User: How does a small helical binder cover exposed leucine and methionine side chains while also accommodating the charged groups and bare backbone around them? That is the problem at this site on a helix-turn-helix domain-containing protein.

Target: MKLSAKVKALREAEGLSQAKFCKIIDLPLSTLKKYETGNFEPGGNALLKITTHPQFQKYALWLMTDKTAPQAGQIAPAIAHNGQEPTESNHSEKQTG

Starting minibinder: SPLNEKELEAAVEEIKRLMDEGKQKLAKIFEAGGSPEGFRQYLRKWKKLTEIIVQNIEEEEKQ

Advisor: The binder lays two helices across the target's helical patch of L47, L48, L61 and M64, and reaches the loops carrying target G43, K67 and A72. All structures and binding effects here are computed, with no experimental measurement behind them. Each variant is compared with the parent sequence, meaning the best design so far, and replacements always refer to the binder.

User: What does E21D do in the first helix?

Advisor: It is predicted to weaken binding. E21 rests against target T65 and forms a salt bridge with target K67, while the variant has no reliable placement. Aspartate keeps the charge but is one methylene shorter, so reach may matter.

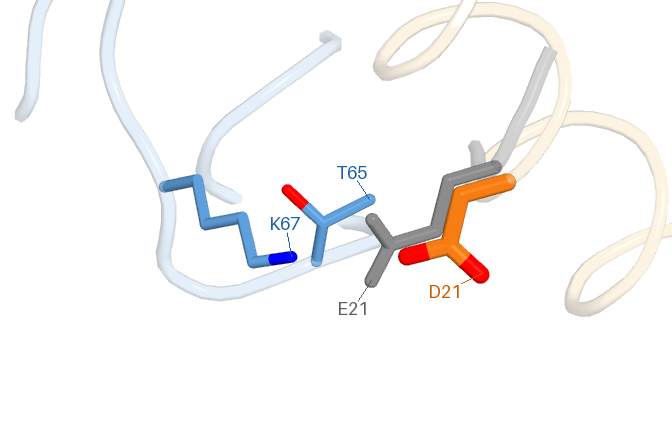
E21D beside target T65 and K67, with the old side chain gray, the new one orange and target residues blue. Throughout, dashed lines are the polar contacts of just the one model drawn; only those that persist from model to model count as bonds in the text.

User: And G38W, in the second helix?

Advisor: Predicted affinity is far lower. G38 only grazes target N45 and L48, and no convincing complex emerges with tryptophan. There is probably too little room for the indole ring.

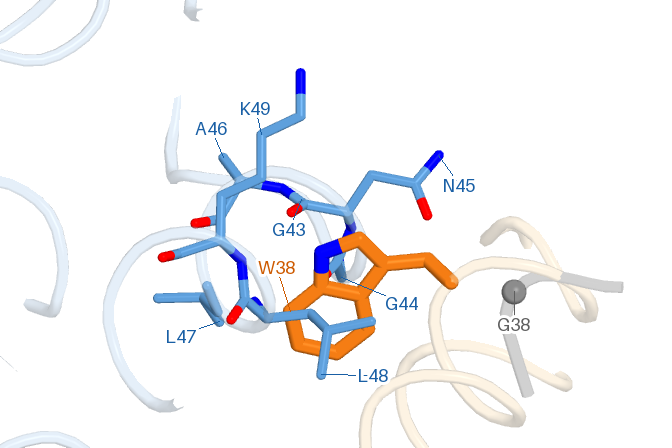
G38W overlaid on the parent's pose, near target N45 and L48.

User: What about K45L?

Advisor: The modelled interface deteriorates sharply. K45 lies against target T52, but the leucine variant's position is uncertain. A long, flexible chain with a charged tip may suit this spot better than a branched hydrocarbon.

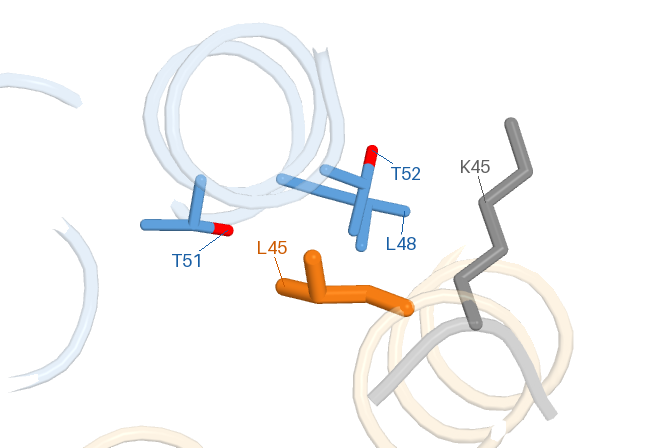
K45L superimposed on the parent's pose, with target L48, T51 and T52.

User: How does K25I fare?

Advisor: It is predicted to bind much worse. K25 contacts target M64, and with isoleucine the binder finds no dependable orientation. Lysine can offer its methylenes for packing while keeping its amine in water, which a shorter, beta-branched residue presumably cannot imitate.

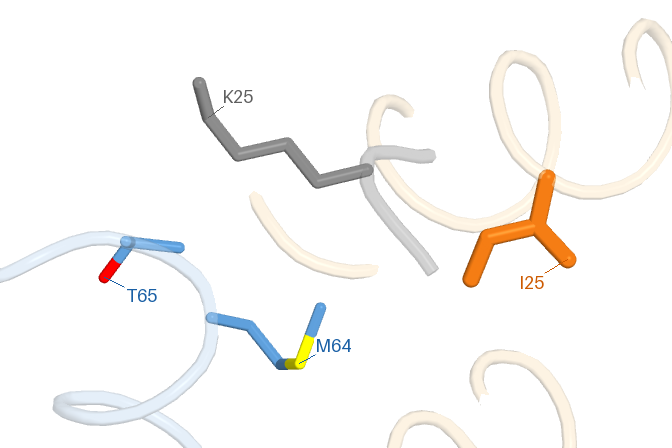
K25I laid over the parent's pose, beside target M64 and T65.

User: What happens with L26K?

Advisor: This replacement is predicted to be strongly deleterious. L26 nestles against target L47 and M64. The variant's contacts are unresolved, but burying a charge between these nonpolar groups is likely costly.

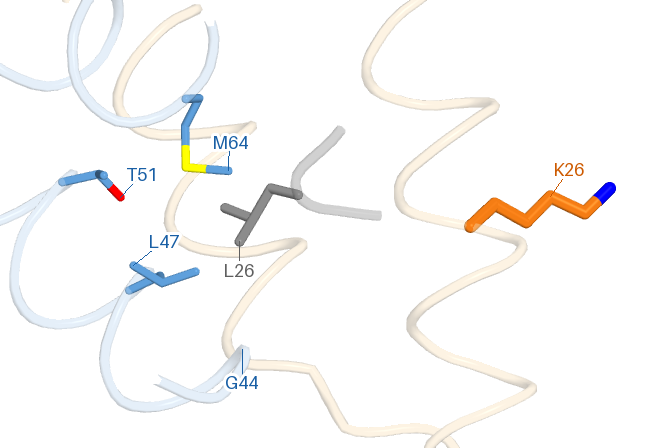
L26K in the parent's pose, near target L47 and M64.

User: Suppose E21V and F30Y come together?

Advisor: Predicted affinity falls steeply, and no clear binding mode remains. Valine cannot form E21's salt bridge, and tyrosine adds a hydroxyl where F30 meets target G44, N45 and L48. Either or both could be responsible.

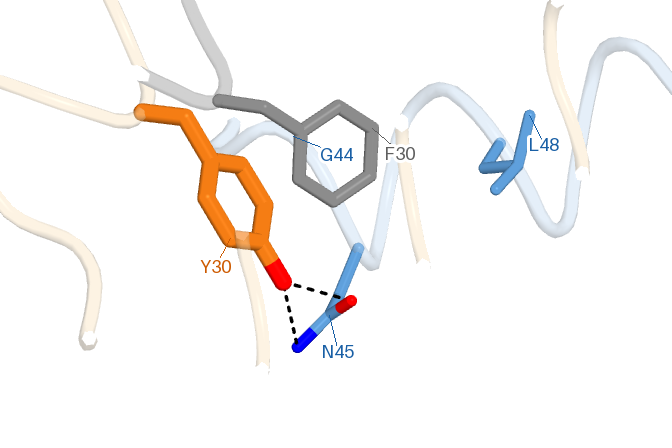
F30Y with target G44, N45 and L48.

User: And L18K with E21G?

Advisor: The pair is predicted to weaken binding greatly. In the parent sequence, L18 touches target L61 and K67, and E21 pairs with that same lysine. The variant cannot be placed securely. Adding a positive charge while removing a negative one may repel target K67, though the two effects are not separated.

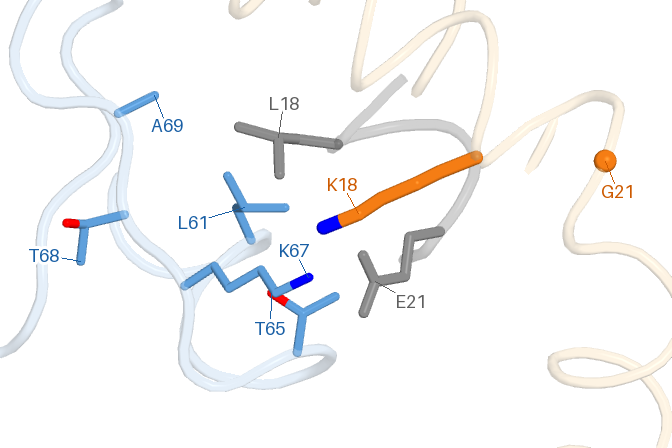
L18K and E21G overlaid on the parent's pose, near target L61, T65 and K67.

User: What does L26N give?

Advisor: Much lower predicted affinity, without a trustworthy bound arrangement. Asparagine is uncharged, so charge alone cannot explain both results at this position. The shared problem is plausibly the loss of leucine's hydrophobic fit against target L47 and M64.

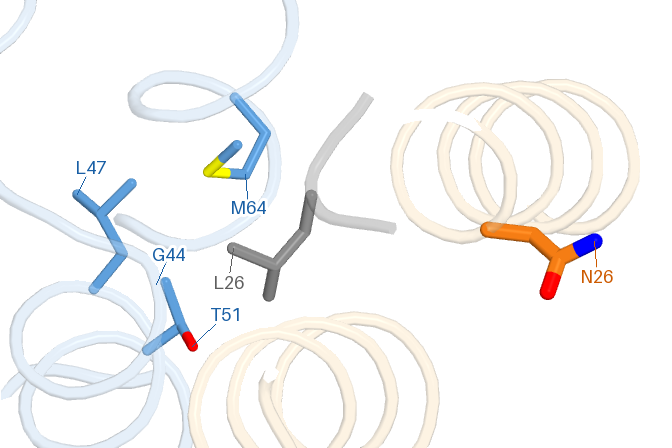
L26N superimposed on the parent's pose, facing target L47 and M64.

User: How about G22M plus K45F?

Advisor: This variant is predicted to bind far worse, and its geometry is uncertain. G22 just brushes target M64 and T65, so methionine may crowd them. Phenylalanine replaces the lysine at target T52 with a hydrophobe, as K45L does, but neither replacement can be singled out here.

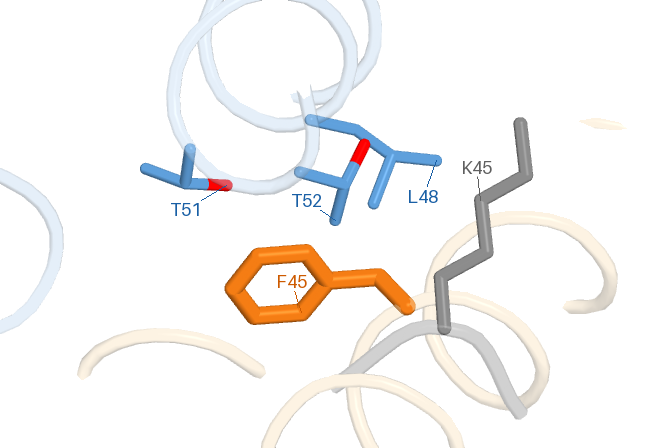
K45F laid over the parent's pose, with target L48, T51 and T52.

User: What is the effect of I29F?

Advisor: The modelled interface deteriorates severely. I29 fits against target G43 and L47, whereas the variant has no well-defined fit. Both residues are hydrophobic, which suggests that the ring's size or shape is the obstacle.

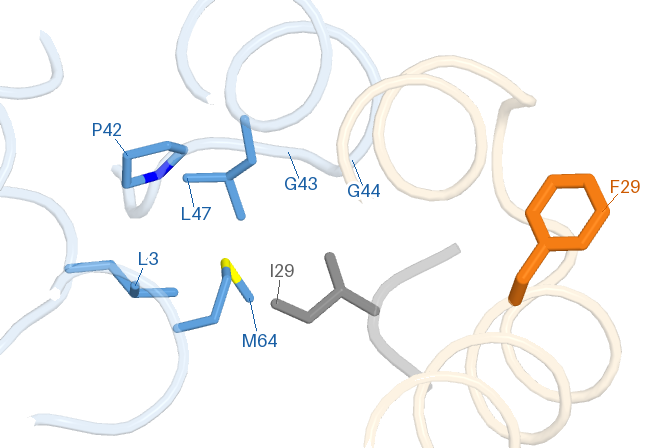
I29F in the parent's pose, near target L3, G43 and L47.

User: And K25M together with I57M?

Advisor: They are predicted to be highly deleterious. The parent's K25 meets target M64, and its I57 meets target Q71 and A72; the variant's contacts cannot be assigned. Losing lysine may hurt, as with K25I, but the share due to I57M is unknown.

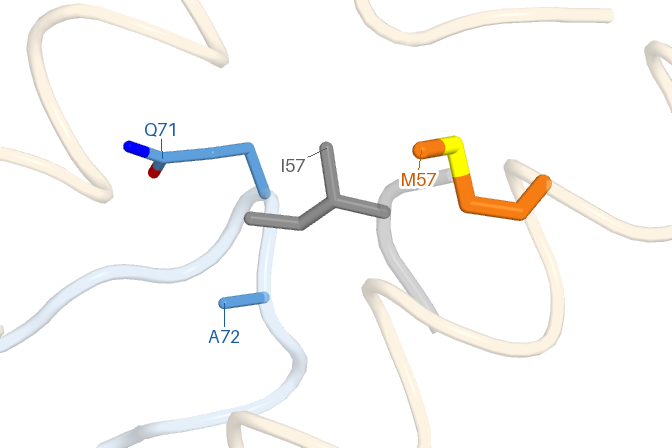
I57M beside target Q71 and A72.

User: What about F30L?

Advisor: It is predicted to bind worse. F30 spreads over target G44, N45 and L48, and the leucine variant has no settled position. A smaller aliphatic group may cover that surface less well than a flat ring. The starting design is still the parent sequence.

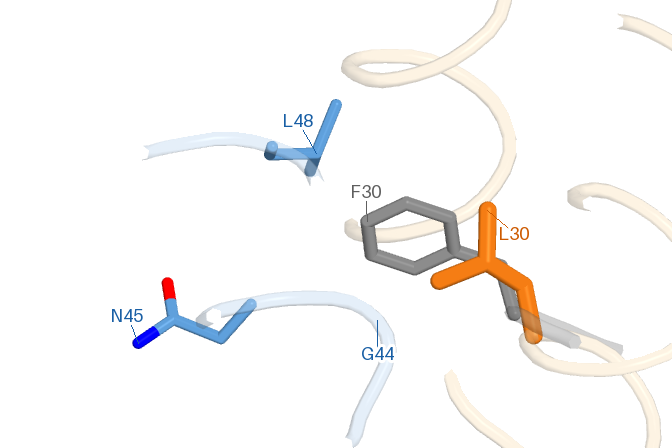
F30L with target G44, N45 and L48.

User: How does I57L fare?

Advisor: Predicted affinity is higher, and this variant becomes the parent sequence. L57 touches target Q71 and A72 just as isoleucine does, while binder K45 loses its contact with target T52. The contacts do not explain the gain, though leucine's greater preference for helices could contribute.

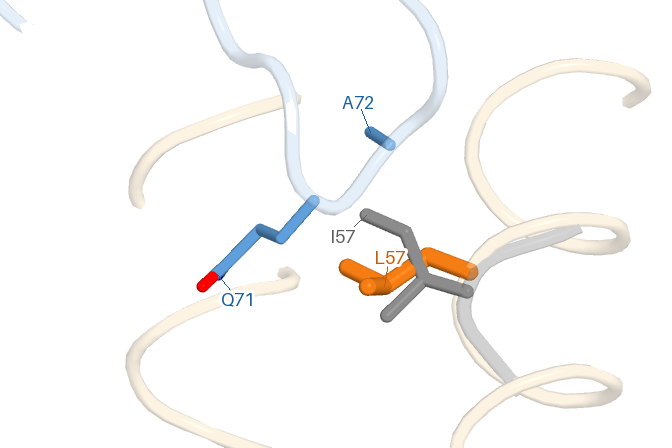
I57L near target Q71 and A72, with the old binder laid onto the new pose.

User: What does E7Q do?

Advisor: It is predicted to weaken binding, so E7 stays. Neither residue at this first-helix position holds a steady contact with the target, and binder K45 regains target T52. Those observations leave the loss unexplained.

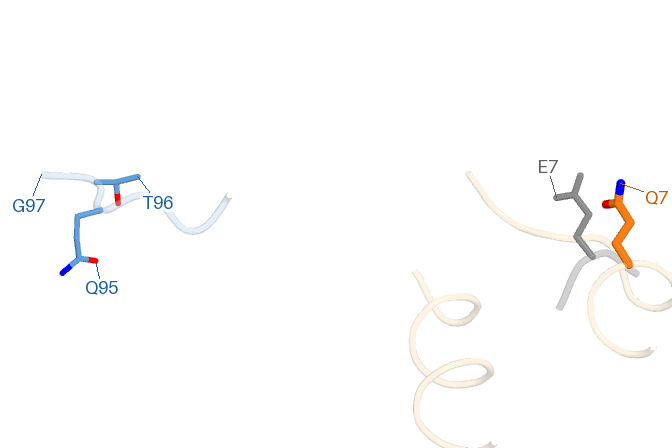
E7Q, shown with target Q95, T96 and G97.

User: And G33E with I53T?

Advisor: The modelled interface improves greatly, and both replacements join I57L in the parent sequence. G33 has no steady partner, but E33 touches target G43 and hydrogen-bonds to the backbone of target G44. A carboxylate suits the start of a helix, where backbone NH groups lack partners.

On the binder's second helix, I53's contact with target Q74 gives way to T53 against target A72. Binder N56 also reaches target A72 and binder K45 returns to target T52, while binder I29 leaves target G43. The new hydrogen bond is an appealing explanation, but neither replacement is tested alone.

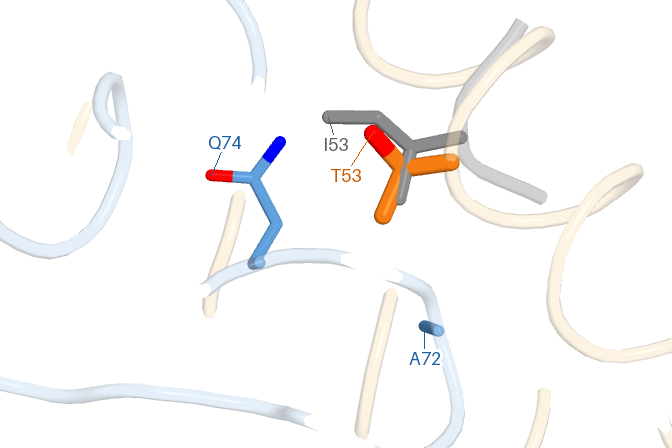
I53T beside target A72 and Q74.

User: What happens with Y42M?

Advisor: It is predicted to strengthen binding and is carried forward. Both side chains lean on target L48, and flexible methionine may conform to it better, although the unchanged partner leaves the reason open. Binder E33 stops packing against target G43 but keeps its hydrogen bond.

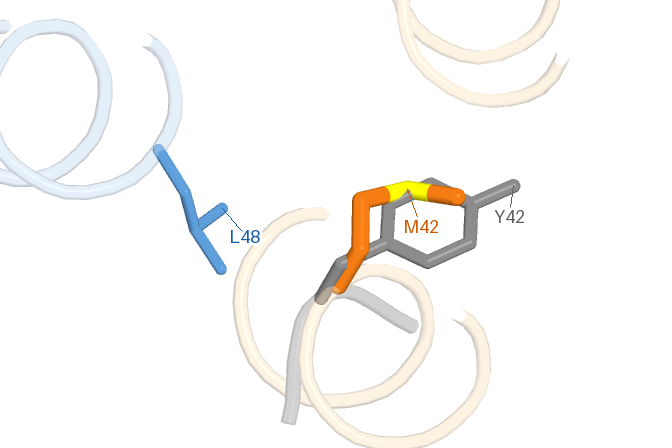
Y42M next to target L48.

User: Which design comes out best overall?

Advisor: The one carrying G33E, Y42M, I53T and I57L, which has a confidently modelled interface and is predicted to bind far better than the start.

Its sequence is: SPLNEKELEAAVEEIKRLMDEGKQKLAKIFEAEGSPEGFRQMLRKWKKLTEITVQNLEEEEKQ

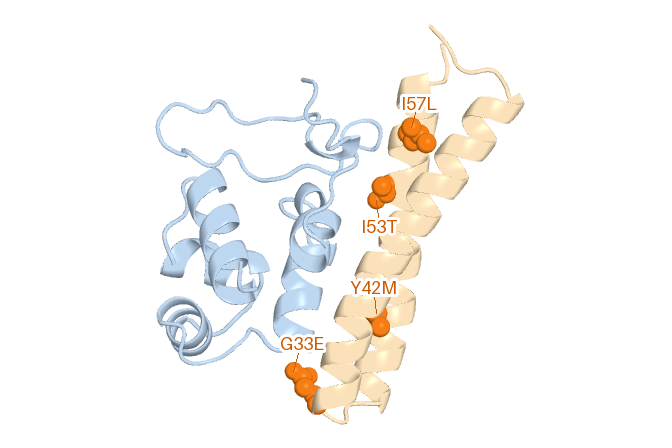
The whole final complex, with the target pale blue, the binder pale orange and side chains that differ from the start as orange spheres.

User: So what does this target want from a binder?

Advisor: The predictions favor a closely fitted hydrophobic centre: binder L26 against target L47 and M64, aromatic F30 over target G44 and L48, and flexible M42 on target L48. Binder L18 and M19 cover target L61, and binder W46 spans target T51, A60 and M64, though no variant isolates their contributions.

At the edges, they favor long polar side chains: binder E21 reaching target K67, and binder K25 and K45 lying along target M64 and T52. Binder E33, bonded to the backbone of target G44, is favored in combination with the small, polar T53. That threonine joins binder N56 and L57 around target A72, with leucine preferred to isoleucine at position 57.

On the binder, they argue against polar residues at 26, bulky rings at 29 or 38, shortening E21 or F30, swapping the interface lysines for branched hydrophobes, and neutralizing E7. At this site, matching shape and reach appears to matter more than adding hydrophobic bulk.